Working notes on a nanobody against a RelE/ParE family toxin from Gemmata

The target was a type II toxin-antitoxin system toxin of the RelE/ParE family, from Gemmata; the chain used may be one domain of it. The binder was a nanobody, a single antibody domain, whose three loops (CDR1, CDR2 and CDR3) sit on a framework. Both chains are numbered sequentially from their first residue.

Target sequence: MSAVVSPAAQADTMAIALWYDQQPGRYGTAFNEAVRSAIRAISDAPRQFPPAEDAPTGREFREYFIERFQRRVIYQVRGEDVLVVAVIHSSRRPGAWHRNLPADPPSETT
Starting binder sequence: DVQLQESGGGLVQAGGSLRLSCAASGSISSFAYLGWWRQAPGKEREFVARIRKSGSPFLADSVKGRFTISIDSAENTLALQMNRLKPEDTAVYYCFAQRRRPYWGQGTQVTVSS

Predicted complex (target, then binder):
């Protein structure tokens, strides 16, 4: 499986890492590595993670949870491809990631 | 490196209950997600339930209201309480745990007779 990260998910990751670098501990680099590790795990076994509990009706999304940073990495499996669509804090309200989803993101987006 | 072992499967009449347990070789609290999947003969493995250490449980619609997922930290086990069992619940049930990568148990057979 190959994994693609949508522009929205790239922006999520960049914004979170910058925020962590402004905090005590400066965990931005560790956060970026955790996201890269999550994407590797998703690519290795994309159908072995649970459904996203707040997925829109009729659409299948799955999620990987980064416990250290309390982030949900939300992705979609499309045949042979994986599209990461959001990186969002677990405390955000259900469905916070829906409003910027493309209906059918192109397979070449990233 | 991580070993998961299911127990509690068996044969039960429709309307009955079973409790599945999953023991882990390390601290169960170290996993990001813990859960249960099942596979009926001739079908793909399907999601049943998962629980985050810090969040509420999430269950598939087909079992919601009948099954309960829980963590017993004192026993270091994940449990699935299955009530009002139906013949369509017949499957091999697999324990699932996520750290950086997914881990699976070997499965335990649950058979629900009419």

All structures and outcomes here were computed; every change in binding is a prediction, and none was measured.

The site on the target combined a greasy patch with charged groups. Phe49, Pro50 and Pro51 lay in loops, with Gln48 beside them and the acidic Glu53 close by. Strand residues Glu63, Tyr64, Phe65, Gln70 and Arg72 formed the neighbouring surface, and Glu67 sat in a helix. In the starting model, the binder's CDR1 and CDR2 faced mostly Phe65 and the acids, while CDR3 and the framework tryptophans Trp37 and Trp104 covered Gln48 and Phe49. Each trial below was compared with the template, meaning the best design so far.

Trial 1 was the replacement of arginine 52 to alanine, in CDR2. Carrying it, the binder was predicted to be severely impaired in binding relative to the template, which stayed as it was. Arg52 had formed a salt bridge with the target's Glu63 and lain against Phe65, although it also sat near the like-charged Arg72. The alanine model gave no dependable placement on the target. Alanine has neither the charge to pair with Glu63 nor the length to cover Phe65, which probably explains the loss.

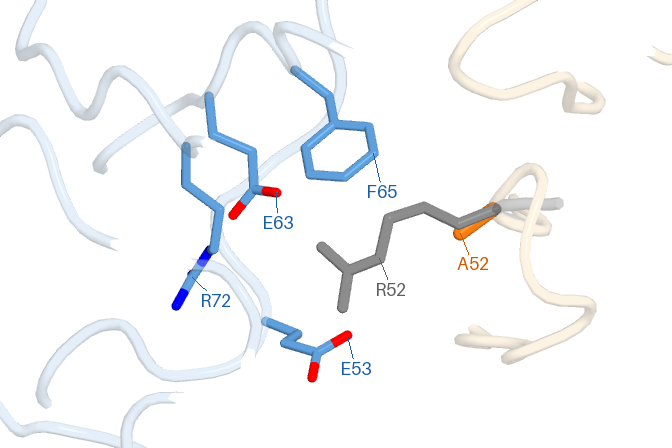
Arginine 52 to alanine, with the old side chain in gray, the new one in orange and the target's Glu53, Glu63, Phe65 and Arg72 in blue. The close-ups each come from a single predicted structure, whose polar contacts are dashed; the discussion ignores those that don't recur across predictions.

Trial 2 was the replacement of phenylalanine 58 to arginine, also in CDR2. With this variant, binding to the target was expected to increase relative to the template, and it became the new template. Phe58 had rested on the target's Glu53. Arg58 formed a salt bridge with Glu53, hydrogen-bonded to its backbone and also reached Pro94. Nearby, the binder's Trp37 exchanged Phe49 for Pro50 and Pro51, while Phe47 lost its contacts with those two prolines. A side chain with a polar end probably suits the acidic Glu53 better than a purely greasy ring.

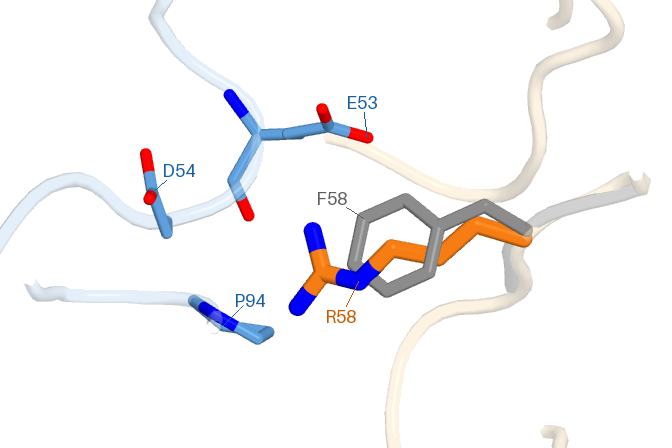
Phenylalanine 58 to arginine, beside the target's Glu53, Asp54 and Pro94.

Trial 3 was the replacement of arginine 58 to tyrosine. It was predicted to make binding no different, and the template kept Arg58. Tyr58 still touched the target's Glu53 and Pro94 but had no salt bridge or backbone hydrogen bond. Elsewhere, the binder's Tyr33 gained a hydrogen bond to Glu53, and Arg100 lost one to Ser37. Tyrosine is also polar at its tip and long enough to reach Pro94, so a full charge may not be essential here.

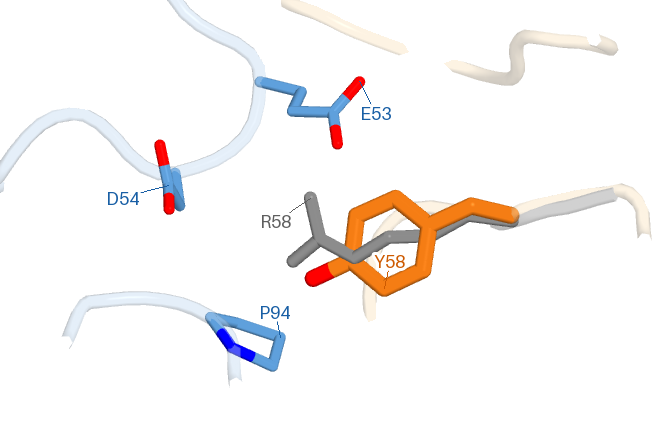
Arginine 58 to tyrosine, beside the target's Glu53, Asp54 and Pro94.

Trial 4 was the replacement of proline 102 to histidine, in CDR3. For the binder in complex with the target, this was predicted to be a strongly affinity-reducing change, and the template stood. Pro102 had lain against the target's Gln48 and Phe49. With histidine, the model no longer settled on a trustworthy arrangement. Histidine is larger than proline, and the space beside Gln48 and Phe49 may not admit it.

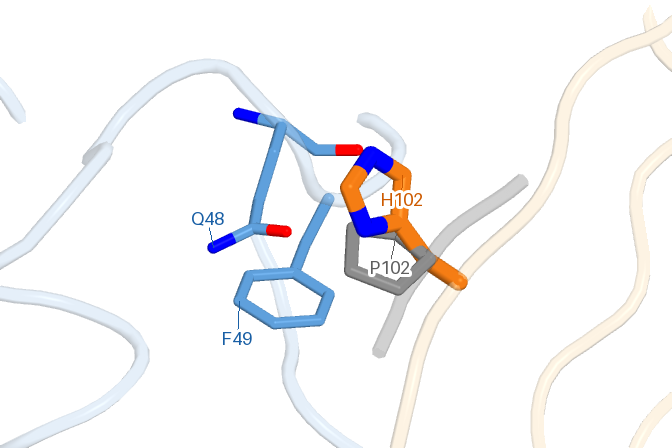
Proline 102 to histidine, beside the target's Gln48 and Phe49.

Trial 5 was the replacement of arginine 50 to tryptophan, in CDR2. The binder carrying it was predicted to be severely impaired in binding relative to the template, which was retained. Arg50 had paired with the target's Glu53 through a salt bridge and close packing. The tryptophan version could not be placed with confidence. Tryptophan is bulky and uncharged, so it cannot replace that charge pairing, a likely cause of the drop.

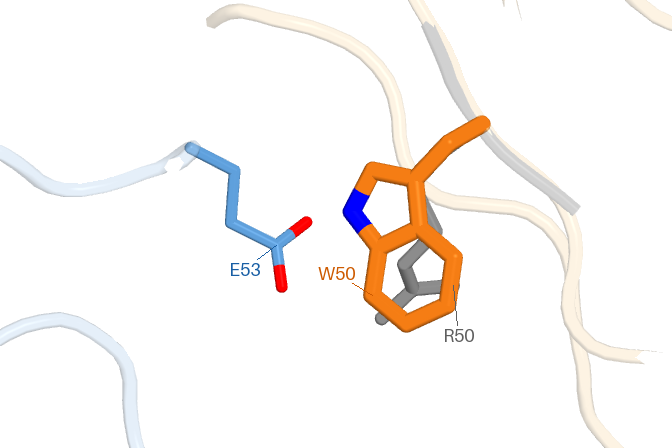
Arginine 50 to tryptophan, beside the target's Glu53.

Trial 6 was the replacement of tyrosine 33 to phenylalanine, in CDR1. Binding was expected to decrease greatly relative to the template, and Tyr33 remained. Tyr33 had rested on the target's Phe65 and hydrogen-bonded to Glu63. Phenylalanine keeps the aromatic ring but lacks the hydroxyl, and its model showed no reliable binding arrangement. The missing polar group, next to an acid, is the probable reason.

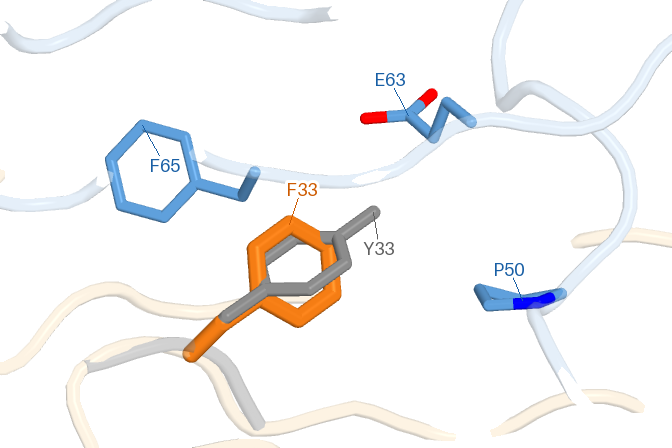
Tyrosine 33 to phenylalanine, beside the target's Pro50, Glu63 and Phe65.

Trial 7 was the replacement of glutamine 98 to leucine, in CDR3. It was predicted to make binding much weaker, so the template was unchanged. The Gln98 side chain had hydrogen-bonded to the backbone of the target's Phe65 while lying against Phe49. No arrangement of the leucine variant was credible enough to read contacts from. Leucine is close to glutamine in size but cannot hydrogen-bond through its side chain, which suggests that the polar group mattered.

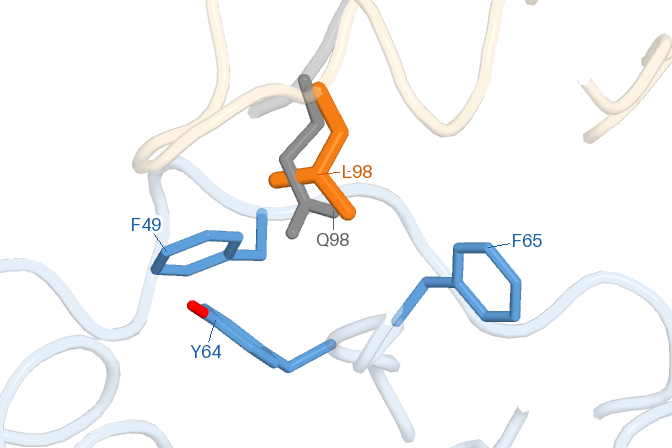
Glutamine 98 to leucine, beside the target's Phe49, Tyr64 and Phe65.

Trial 8 was the replacement of phenylalanine 96 to tyrosine, in CDR3. For the binder in complex with the target, this was predicted to be an affinity-neutral change, and Phe96 stayed in the template. Both side chains lay against the target's Pro50. The binder's Tyr33 gained a hydrogen bond to Glu53, with no predicted benefit overall. The shared aromatic ring probably accounts for the similar result.

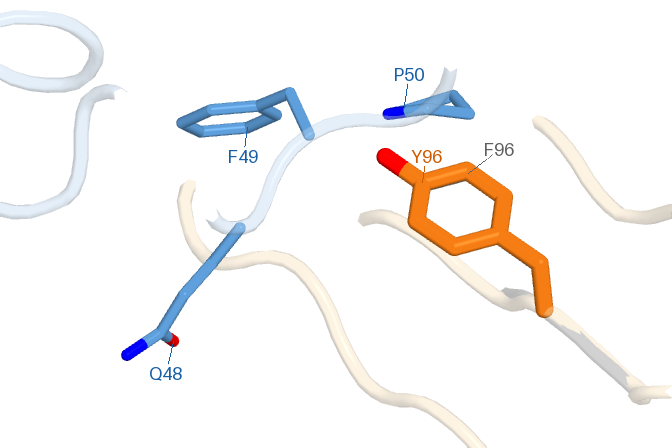
Phenylalanine 96 to tyrosine, beside the target's Gln48, Phe49 and Pro50.

Trial 9 was the replacement of arginine 99 to lysine, in CDR3. Carrying it, the binder was predicted to be essentially unchanged in binding relative to the template, which was kept. Arg99 had only grazed the target's Tyr64, and Lys99 made no lasting contact. Both are positively charged, and with so little contact at stake, a small effect is unsurprising.

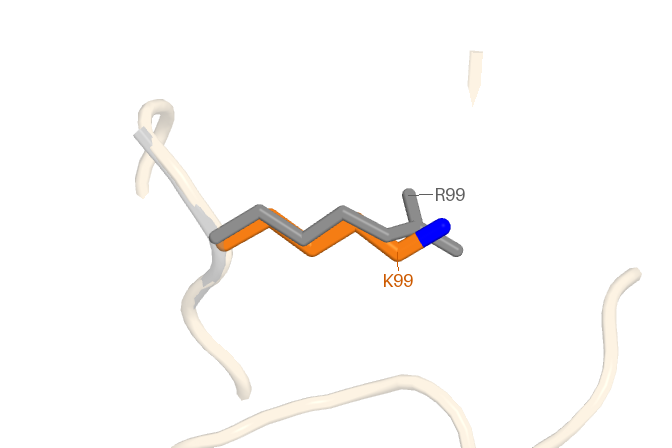
Arginine 99 to lysine, with no target residue close enough to be drawn.

Trial 10 was the replacement of alanine 32 to serine, in CDR1. Binding was expected to stay about level with the template, which kept Ala32. Either residue lay against the target's Phe65 and Glu67. The binder's Arg58 lost its hydrogen bond to the backbone of Glu53, apparently at little cost. Serine is nearly as small as alanine, so it probably fits the same space.

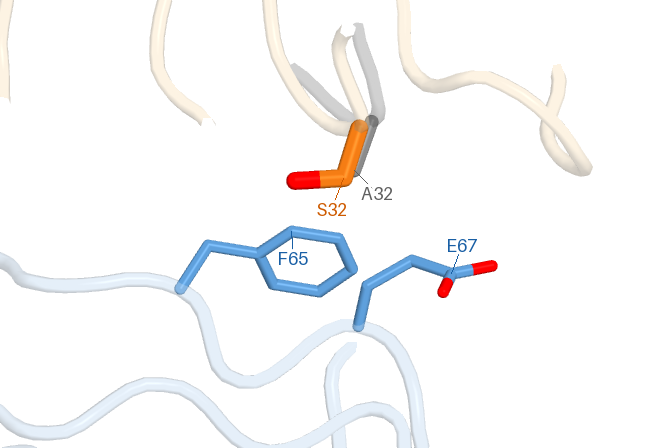
Alanine 32 to serine, beside the target's Phe65 and Glu67.

Trial 11 was the replacement of arginine 50 to glutamate. It was predicted to make binding much weaker, and Arg50 was retained. In the template this arginine formed a salt bridge with the target's Glu53. Glutamate reverses the charge, and the variant's position on the target was left unresolved. Two negative groups facing each other would be expected to repel, which fits the result.

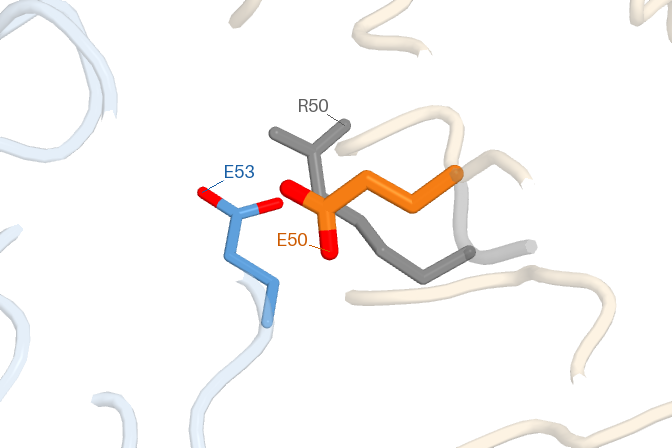
Arginine 50 to glutamate, beside the target's Glu53.

Trial 12 was the replacement of glutamine 98 to phenylalanine. For the binder in complex with the target, this was predicted to be a strongly affinity-reducing change, and the template held. Gln98 had offered both contact with the target's Phe49 and a hydrogen bond to the backbone of Phe65. The phenylalanine variant yielded no convincing pose. Like leucine, phenylalanine has no polar group to replace that bond, and it is larger too.

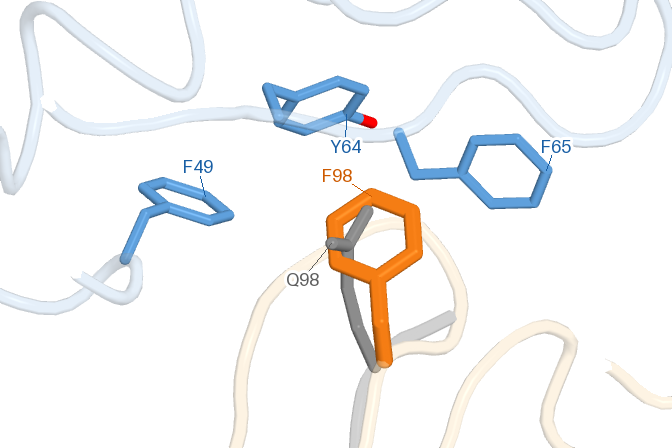
Glutamine 98 to phenylalanine, beside the target's Phe49, Tyr64 and Phe65.

Trial 13 was the replacement of leucine 34 to methionine, in CDR1. The binder carrying it was predicted to be about unchanged in binding relative to the template, so Leu34 stayed. Neither side chain held a steady contact with the target. At a distance, the binder's Lys53 gained contact with Glu67 and Arg58 lost its hydrogen bond to the backbone of Glu53. Leucine and methionine are both greasy and similar in size, consistent with a neutral exchange.

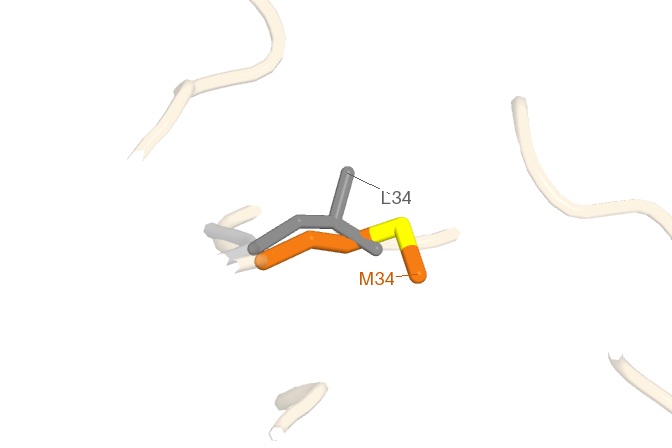
Leucine 34 to methionine, with no target residue close enough to be drawn.

Trial 14 was the replacement of arginine 50 to lysine. Binding was expected to decrease plainly relative to the template, which was not changed. Lys50 kept a salt bridge with the target's Glu53 and added one with Glu63, but it also came near the like-charged Arg72. The binder's Ala32 lost contact with Phe65, and Arg58 lost its backbone hydrogen bond. Positive charge alone was evidently not enough in the model; the nearness of Arg72 may have offset the extra pairing.

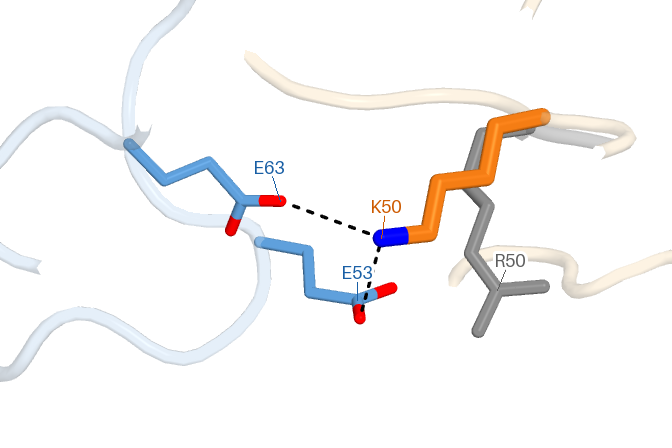
Arginine 50 to lysine, beside the target's Glu53 and Glu63.

Trial 15 was the replacement of arginine 100 to proline, in CDR3. It was predicted to make binding tighter, and the proline variant became the new template. Arg100 had hydrogen-bonded to the target's Ser37. Pro100 gave up that bond and only skimmed Phe49 and Tyr64. These contacts do not explain the gain; they suggest only that the bond to Ser37 was dispensable.

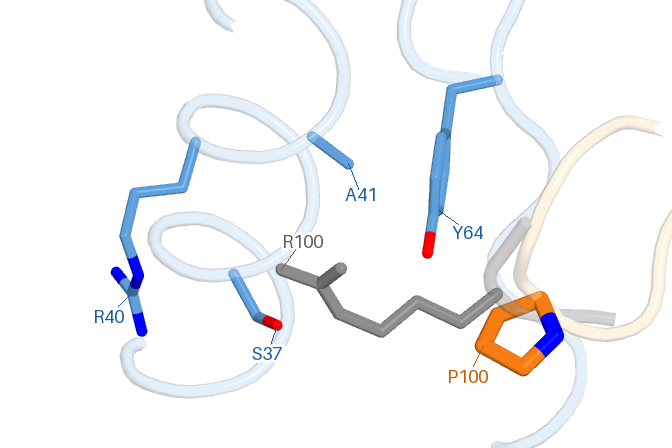
Arginine 100 to proline, beside the target's Ser37, Arg40, Ala41 and Tyr64.

Trial 16 was the replacement of proline 100 to phenylalanine. For the binder in complex with the target, this was predicted to be a strongly affinity-reducing change, and Pro100 remained. The proline had made only slight contact with the target's Phe49 and Tyr64. With phenylalanine, the predicted complex lost its definition. A large, greasy ring may be hard to accommodate here, whereas the earlier arginine was long but flexible and polar.

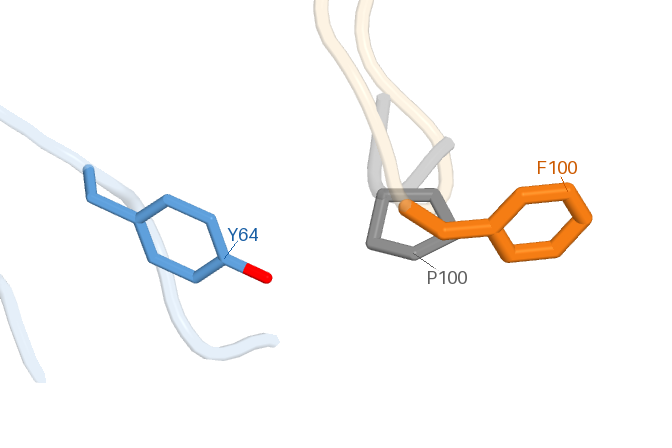
Proline 100 to phenylalanine, beside the target's Tyr64.

Trial 17 was the replacement of proline 102 to glycine. The binder carrying it was predicted to be improved in binding relative to the template, and it became the new template. Pro102 had lain against the target's Gln48 and Phe49. Gly102 gave up that packing, but its backbone hydrogen-bonded to Gln48, and the binder's Phe96 gained contact with Phe49. Having no side chain, glycine probably lets the loop and the target come together without crowding.

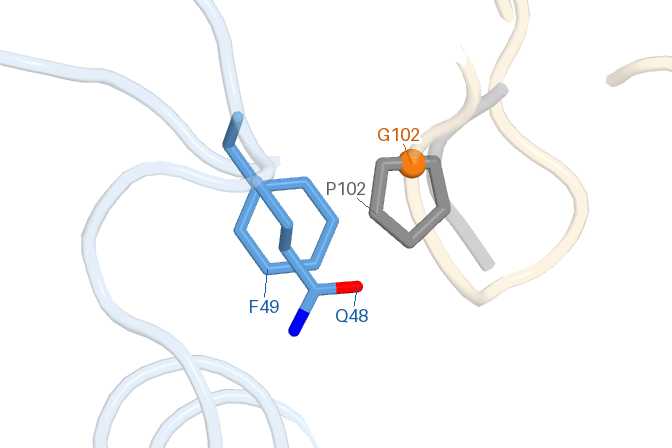
Proline 102 to glycine, beside the target's Gln48 and Phe49.

Trial 18 was the replacement of glycine 102 to leucine. Binding was expected to decrease greatly relative to the template, which kept Gly102. The glycine backbone had been hydrogen-bonded to the target's Gln48. Leucine left the model without a dependable placement. As with histidine, added bulk at this position is the likely problem.

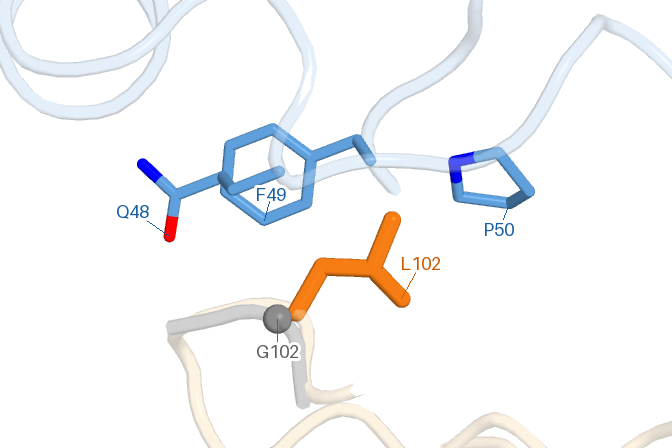
Glycine 102 to leucine, beside the target's Gln48, Phe49 and Pro50.

The best design was therefore the template from trial 17, carrying arginine 58, proline 100 and glycine 102. It was predicted to bind far better than the starting binder.

Final binder sequence: DVQLQESGGGLVQAGGSLRLSCAASGSISSFAYLGWWRQAPGKEREFVARIRKSGSPRLADSVKGRFTISIDSAENTLALQMNRLKPEDTAVYYCFAQRPRGYWGQGTQVTVSS

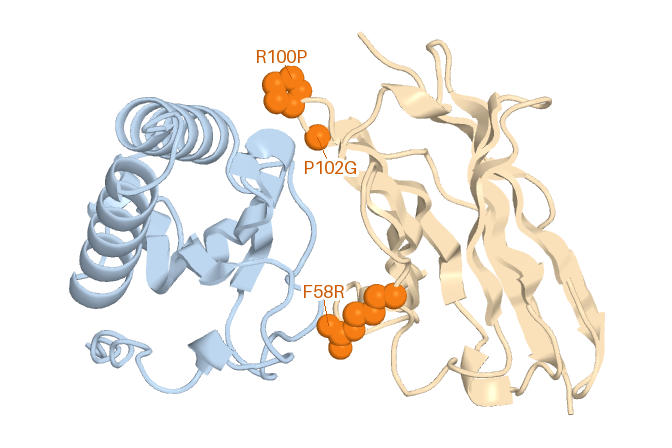
The whole final complex, with the target in pale blue, the binder in pale orange and the side chains that differ from the start as orange spheres.

Taken together, the predictions favor a binder that answers this target's acids with well-placed polar or positive groups and keeps its CDR3 slim near Gln48. Position 50 favors arginine opposite Glu53: lysine was plainly worse, and tryptophan and glutamate far worse. Position 58 favors a long side chain with a polar end, reaching Glu53 and Pro94; arginine and tyrosine were about equal, so the salt bridge is not proven necessary. Arginine 52 also appears important, though only alanine was tried there. In the final model it lay against Phe65 and was no longer listed as paired with Glu63.

Tyrosine is favored over phenylalanine at position 33, although its hydrogen bond to an acid came and went between models and was absent from the final one. Glutamine 98 is favored for its hydrogen bond to the backbone of Phe65, and greasy replacements there are best avoided. Position 96 needs an aromatic ring against Phe49 and Pro50, as far as phenylalanine and tyrosine can show. Position 102 favors glycine, with histidine and leucine both poorly tolerated. Proline is favored at position 100, for reasons the contacts leave open, and phenylalanine is to be avoided.

Positions 32, 34 and 99 tolerated the close substitutes tried, which says little about more drastic ones. The framework residues Trp37, Phe47 and Trp104 also touched the target in the final model, around Gln48, Pro50, Pro51 and Glu53, but they were never varied, so their importance remains untested.